# Fitting a nanobody to a Niabella outer membrane barrel

Our target is an outer membrane beta-barrel protein from Niabella. The site we are looking at spans several strands and their neighboring loops, mixing aromatic and aliphatic side chains with charged ones.

Here is the target: MKTKLLTVALLTCTYFYSNAQVEKGSTLLGGQLGFTTQGDTSSKNNTNGQINIRAGKAYKDNMVFGISLGYAGAKNEMNPDVNDQKNTSYTAGIFNRCYKELGHDFYFFGEAGLGYSYGKTTWTDNLPSSQKKRSLTSSSVGLGVTPGIAYRVLDHLHMELLIPSLLAVNYSSNKLKSEGTESYKNHTFSFNTAFNRNPLESLGVGFSLIF

And here is our starting nanobody: DVQLVESGGGLVQAGGSLRVSCAASGRTFSDYLMGWFRQAPGKEREFVAAISSNGINTYYADSVKGRFTISRDSAKNTVYLQMNSLKPEDTAVYYCAAAGPGYEPFYGVPDLYYYWGQGTQVTVSS

Numbering runs sequentially along each chain, with no antibody scheme. The binder's CDR3 loop makes most of the starting contacts, while CDR1 meets the target loop around Asp81. The structures and effects I describe are computational predictions, and real binding may differ. We compare each candidate with the working design, our best so far.

## p.Leu112Gly/p.Tyr115Gly

We begin by removing two CDR3 side chains. Leu112 rests against target Leu176, and Tyr115 hydrogen-bonds to target Asp81. Predicted binding is greatly reduced, and the nanobody can no longer be placed reliably. Glycine probably costs both contact surface and loop stiffness.

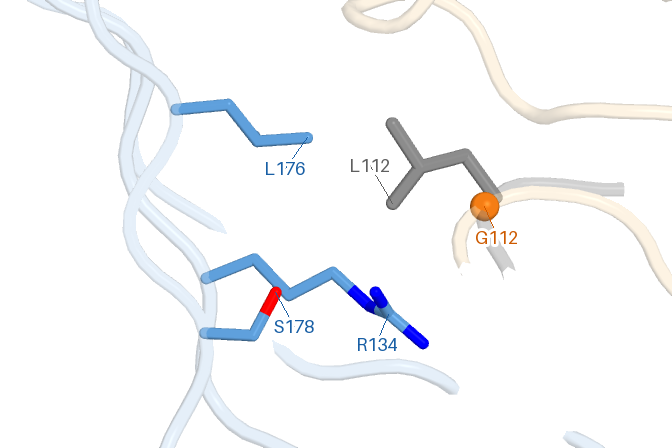
The p.Leu112Gly swap near target Arg134, Leu176 and Ser178, with the old side chain gray, the new residue orange and target residues blue. Only one of the repeated predictions is pictured each time, with dashes for its possible hydrogen bonds; the text goes by what most predictions agree on, which may be fewer bonds.

## p.Gly102Gln/p.Tyr103Trp

Next, two CDR3 residues grow. Gly102 grazes target Trp123 and Leu136, while Tyr103 lies against Trp123 and Leu176 and hydrogen-bonds to Arg134. This candidate underperforms in silico. Crowding is possible, but we have no dependable complex to inspect.

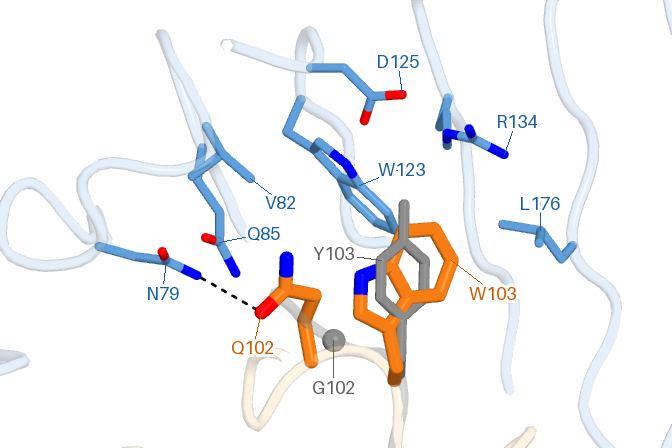
The p.Gly102Gln/p.Tyr103Trp swaps with target Gln85, Trp123, Arg134 and Leu176.

## p.Tyr103Val/p.Phe106Tyr/p.Tyr114Met

Now three binder aromatics change. Tyr103 meets target Trp123, Phe106 covers the strand patch around Leu136, Leu176 and Tyr184, and Tyr114 hydrogen-bonds to Trp123 and Asp125. The predicted effect is strongly negative, leaving the binding geometry uncertain. Methionine lacks tyrosine's hydroxyl, which may matter at 114, though we cannot separate the swaps.

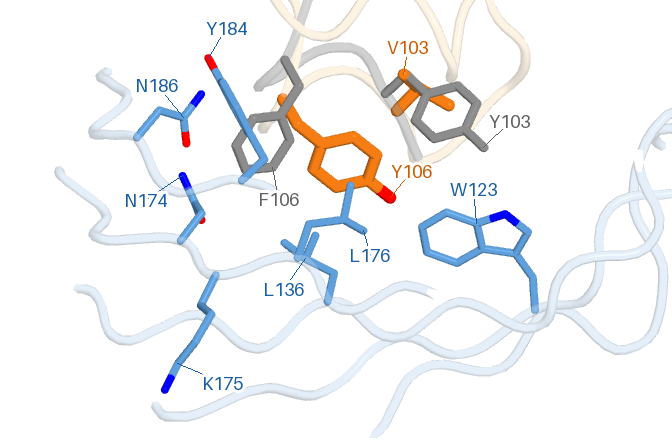
The p.Tyr103Val/p.Phe106Tyr swaps beside target Trp123, Leu136, Leu176 and Tyr184.

## p.Tyr32Phe/p.Tyr103Met/p.Phe106Trp

In CDR1, Tyr32 hydrogen-bonds to target Asp81. It changes along with Tyr103, beside target Trp123, and Phe106, on the strand patch. Predicted binding is essentially unchanged, so we keep the starting design.

Phe32 only brushes Asp81, Met103 still meets Trp123, and Trp106 covers much the same patch. Keeping these positions hydrophobic appears to be tolerated.

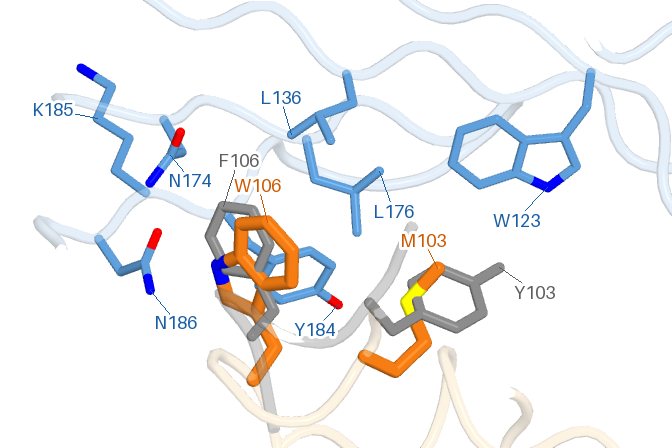
The p.Tyr103Met/p.Phe106Trp swaps with target Trp123, Leu136, Leu176 and Tyr184.

## p.Phe106Glu/p.Asp111Trp

Here CDR3 trades a ring for a charge and a charge for a ring. Phe106 occupies the strand patch, and Asp111 forms a salt bridge with target Arg134. In silico, the candidate underperforms badly, and no reliable complex emerges. A carboxylate on a hydrophobic patch and a broken salt bridge are both plausible causes.

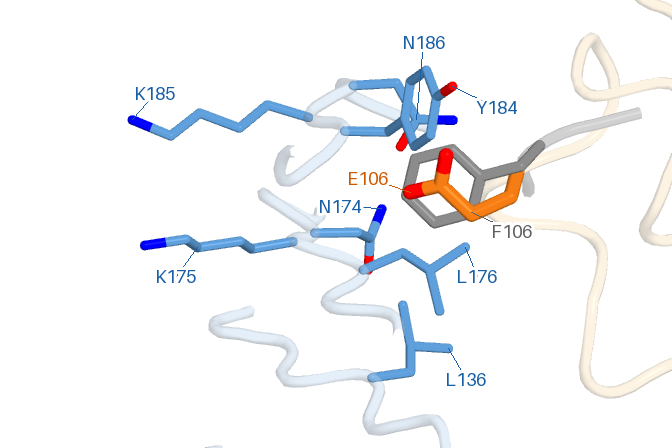
The p.Phe106Glu swap among target Leu136, Leu176 and Tyr184.

## p.Gly100Arg/p.Tyr114Asn

Binder Gly100 has no lasting target contact, whereas Tyr114 lies along target Asp81, Asp125 and Leu127 and bonds to Trp123. Predicted binding is sharply reduced. The placement is uncertain, but asparagine may be too short to replace tyrosine, and arginine may disturb the loop.

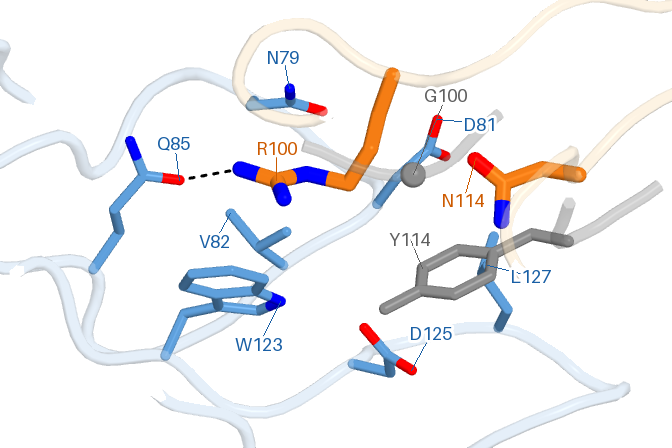
The p.Gly100Arg/p.Tyr114Asn swaps near target Asp81, Trp123, Asp125 and Leu127.

## p.Arg27Trp/p.Pro101Thr/p.Pro105Arg

CDR1's Arg27 pairs with target Asp81. In CDR3, Pro101 touches target Val82, Gln85 and Trp123, and Pro105 meets Asn174 and Asn186. The predicted effect is negative.

Trp27 loses its hold, Thr101 makes only glancing contact, and binder Tyr103 lets go of Arg134 and Leu176. Arg105 adds a hydrogen bond to target Ser138, apparently too little to compensate.

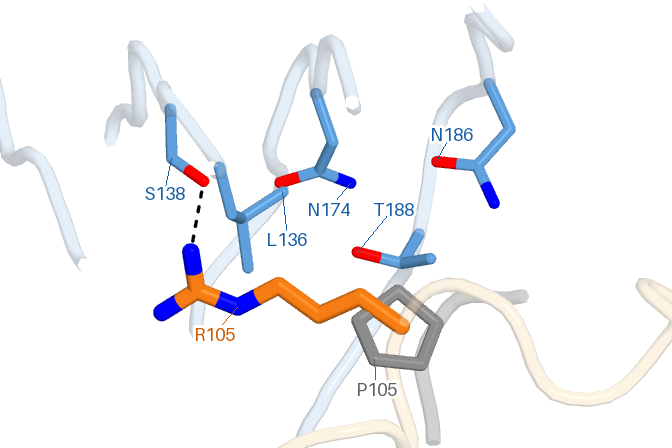
The p.Pro105Arg swap with target Ser138, Asn174 and Asn186.

## p.Asp111Ser/p.Tyr114Asn

What about small, neutral replacements for binder Asp111, the partner of target Arg134, and Tyr114, the partner of Trp123 and Asp125? Predicted binding is reduced. Ser111 hydrogen-bonds to target Tyr184, and Asn114 keeps only Leu127, which seems a poor exchange for a salt bridge and a well-seated ring.

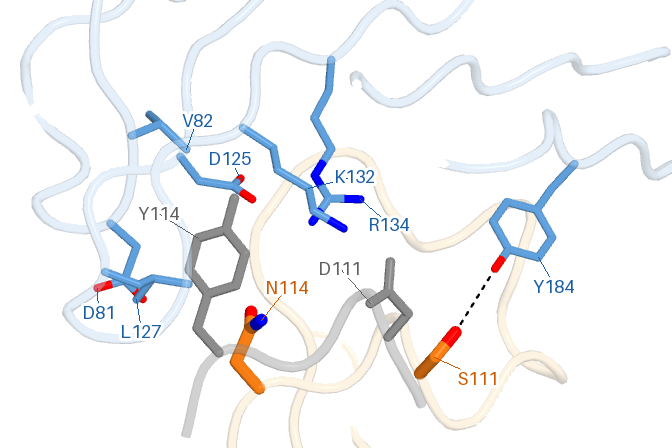
The p.Asp111Ser/p.Tyr114Asn swaps beside target Asp125, Leu127, Arg134 and Tyr184.

## p.Tyr32Phe/p.Pro105Phe

Still on the starting design, phenylalanine replaces Tyr32, which bonds to target Asp81, and Pro105, which rests on target Asn174. This candidate outperforms the start in silico and becomes our working design.

Phe105 keeps the backbone hydrogen bond to target Asn186 and also reaches Leu136 and Thr188. Phe32 merely skims Asp81, and binder Tyr103 leaves Arg134 and Leu176. Broader strand coverage may explain the gain, although neither swap is tested alone.

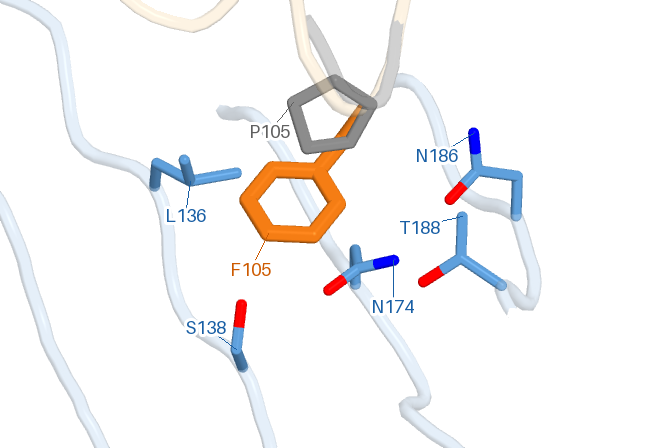
The p.Pro105Phe swap with target Leu136, Asn174, Asn186 and Thr188.

## p.Phe105Ala/p.Asp111Ser

Now binder Phe105, lying across Leu136, Asn174 and Thr188, shrinks. So does Asp111, which here pairs with both target Lys132 and Arg134. We see a large negative predicted effect.

Ala105 retains Asn174 and the backbone bond, Ser111 turns to Tyr184, and binder Tyr114 loses its bond to Trp123. Lost packing and lost charge pairing probably add up.

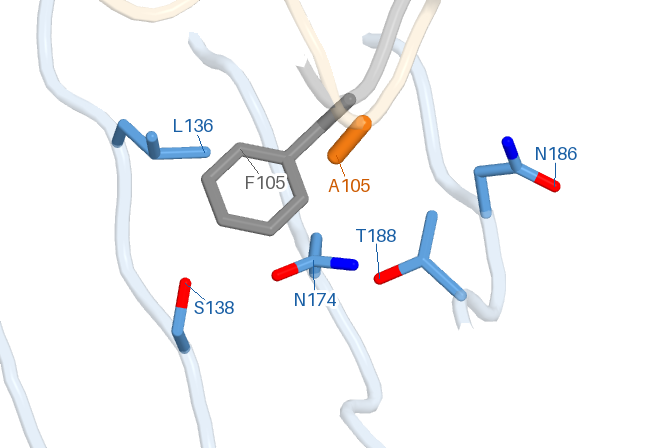
The p.Phe105Ala swap near target Leu136, Asn174 and Thr188.

## p.Gly102Ile/p.Asp111Trp

Bulky side chains replace binder Gly102, just within reach of target Leu136, and Asp111, paired with Lys132 and Arg134. The candidate underperforms by a wide margin in silico.

Ile102 meets target Thr121 and Trp123, and Trp111 meets Glu182 and Tyr184. But the salt bridges vanish, and binder Phe105 leaves Leu136. New contacts apparently cannot replace those they displace.

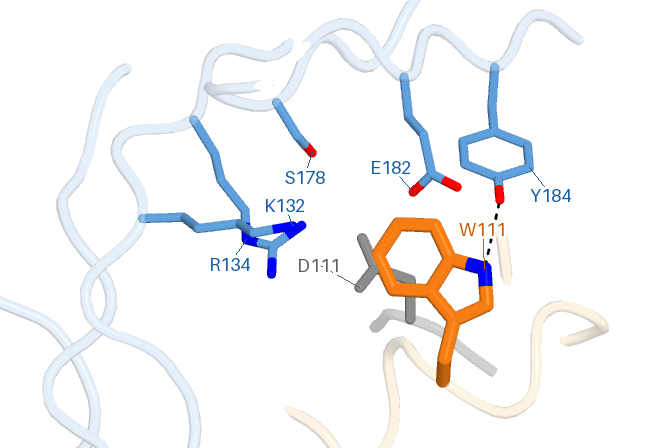
The p.Asp111Trp swap with target Lys132, Arg134, Glu182 and Tyr184.

## p.Phe32Gln/p.Phe106Gln/p.Asp111Tyr

On the binder, Phe32 skims Asp81, Phe106 covers the strand patch, and Asp111 holds the target's basic pair. With all three swapped, predicted binding is much reduced.

Gln32 makes no stable contact, Gln106 keeps only Tyr184, and Tyr111 leans on Arg134 without a complementary charge. CDR2 picks up target Ser190 and Phe191, but the CDR3 losses likely dominate.

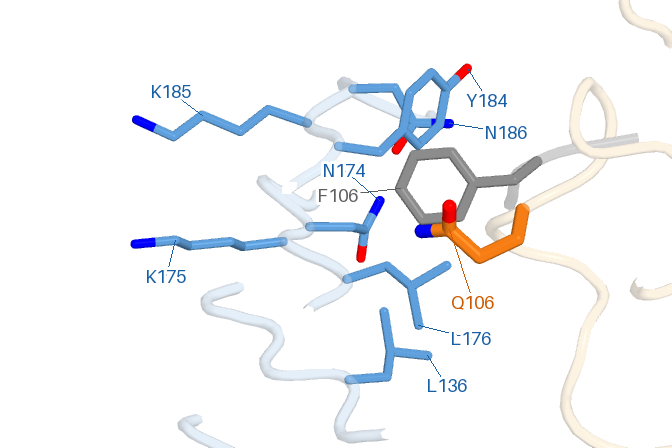
The p.Phe106Gln swap beside target Leu136, Leu176 and Tyr184.

## p.Arg27Leu/p.Phe32Leu/p.Pro101Val

These binder positions face the target's loop: Arg27 engages Pro80 and Asp81, Phe32 grazes Asp81, and Pro101 touches Val82 as well as strand residue Trp123. The predicted effect is negative. None of the replacements maintains contact, and losing the Arg27 salt bridge may be part of the cost.

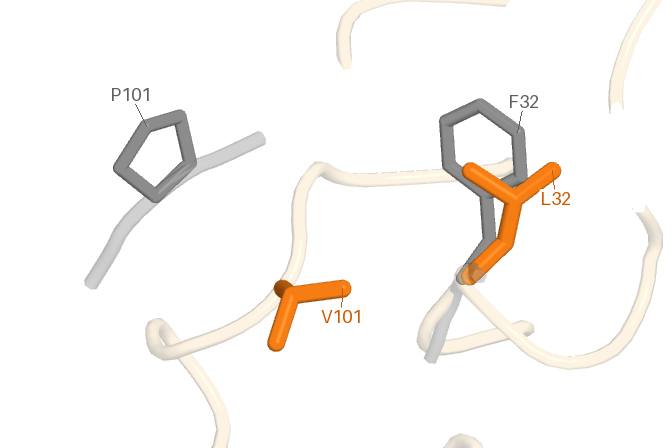
The p.Phe32Leu/p.Pro101Val swaps, with the old binder overlaid on the new pose and no target residue near enough to draw.

## p.Gly102Asn/p.Phe105Pro/p.Phe106Val

Back in CDR3, Gly102 brushes target Leu136, Phe105 spans Leu136, Asn174 and Thr188, and Phe106 covers the strand patch. Predicted binding is improved, and all three swaps enter the working design.

Pro105 now touches Leu136 and makes backbone hydrogen bonds to Asn174 and Asn186. Val106 retains Leu136, Leu176 and Tyr184, while Asn102 lightly contacts Gln85 and Leu136. In CDR2, Ile56 and Asn57 engage target Phe191 and Ser190. Perhaps the smaller hydrophobic pair lets the nanobody settle better against the strands, but the credit belongs to the combination.

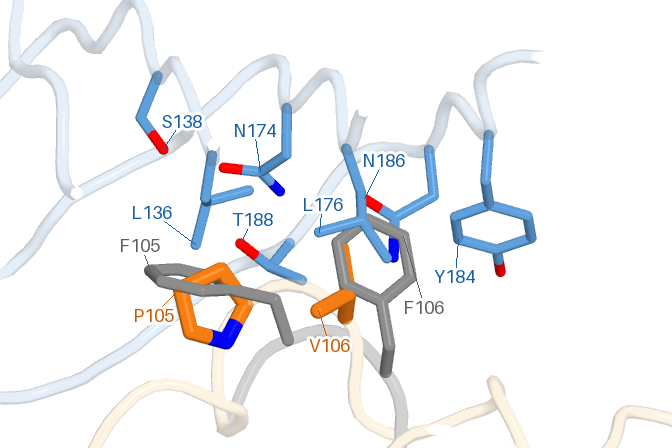
The p.Phe105Pro/p.Phe106Val swaps with target Leu136, Asn174, Leu176, Tyr184 and Asn186.

## p.Ala99Gly/p.Tyr103Met

In CDR3, Ala99 has no persistent target contact, and Tyr103 now rests only on target Trp123. This candidate outperforms the working design in silico, so we carry both swaps forward. Neither new residue holds a steady contact, so their contacts do not explain the gain. A change in loop shape is one possibility.

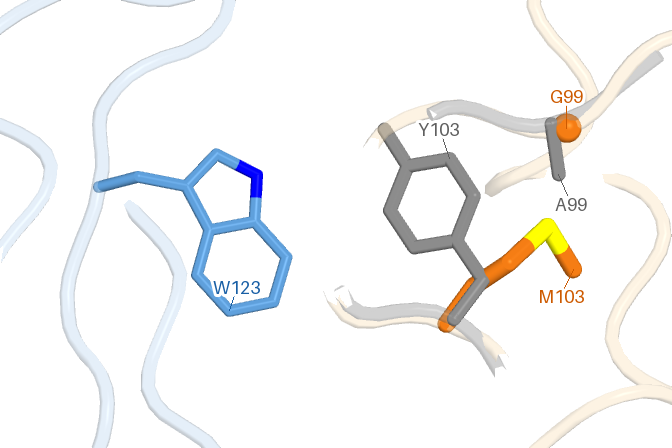
The p.Ala99Gly/p.Tyr103Met swaps with target Trp123.

## p.Asn57Ser/p.Val106Ser/p.Asp111Glu

CDR2's Asn57 touches target Ser190 and bonds to the backbone of Phe191. Binder Val106 sits on the hydrophobic patch, and Asp111 pairs with Lys132 and Arg134. The predicted effect is strongly negative.

Glu111 preserves the salt bridges, and Ser57 bonds to the backbone of target Phe189, but Ser106 loses the patch. Binder Asn102 and Pro105 also lose bonds to Gln85 and Asn174, respectively. I suspect the polar residue at 106, though it is not isolated.

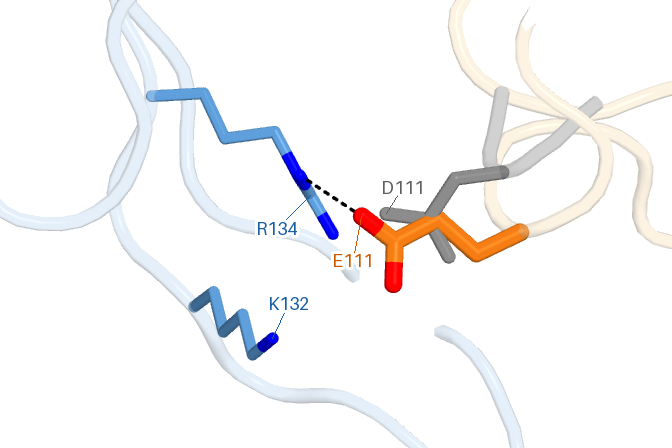
The p.Asp111Glu swap beside target Lys132 and Arg134.

## What this target wants from a binder

Our best design carries p.Tyr32Phe/p.Ala99Gly/p.Gly102Asn/p.Tyr103Met/p.Phe106Val, with position 105 back at proline. It far outperforms the start in silico, and its interface is predicted with confidence.

Here is its sequence: DVQLVESGGGLVQAGGSLRVSCAASGRTFSDFLMGWFRQAPGKEREFVAAISSNGINTYYADSVKGRFTISRDSAKNTVYLQMNSLKPEDTAVYYCAAGGPNMEPVYGVPDLYYYWGQGTQVTVSS

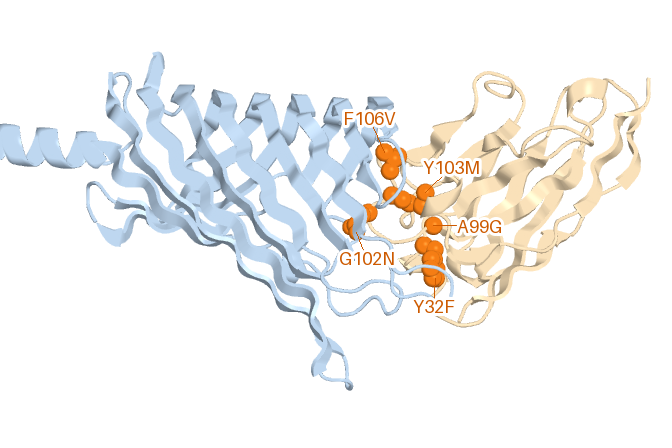
The whole final complex, with the target pale blue, the binder pale orange and side chains that differ from the start as orange spheres.

So what do the predictions favor? First, a hydrophobic side chain at binder 106, against target Leu136, Leu176 and Tyr184. Valine suffices in the final loop, while every candidate with glutamate, glutamine or serine there fares far worse. Next door, proline or phenylalanine at 105 can reach Leu136 while keeping the backbone bond to Asn186.

Second, they favor complementary charges: binder Asp111 for target Lys132 and Arg134, and binder Arg27 for target Asp81. Third, they favor keeping binder Tyr114 and Tyr115, which combine ring packing with hydrogen bonds around target Trp123, Asp125 and Asp81. Binder Pro101, Asn102 and Leu112 add supporting contacts, and Ile56 and Asn57 extend the interface to target Phe191.

Because the swaps always come in groups, these preferences are inferences. Within that limit, the predictions argue against making 106 polar, neutralizing 111 or 27, and stripping the tyrosines at 114 and 115, even when new contacts appear in return.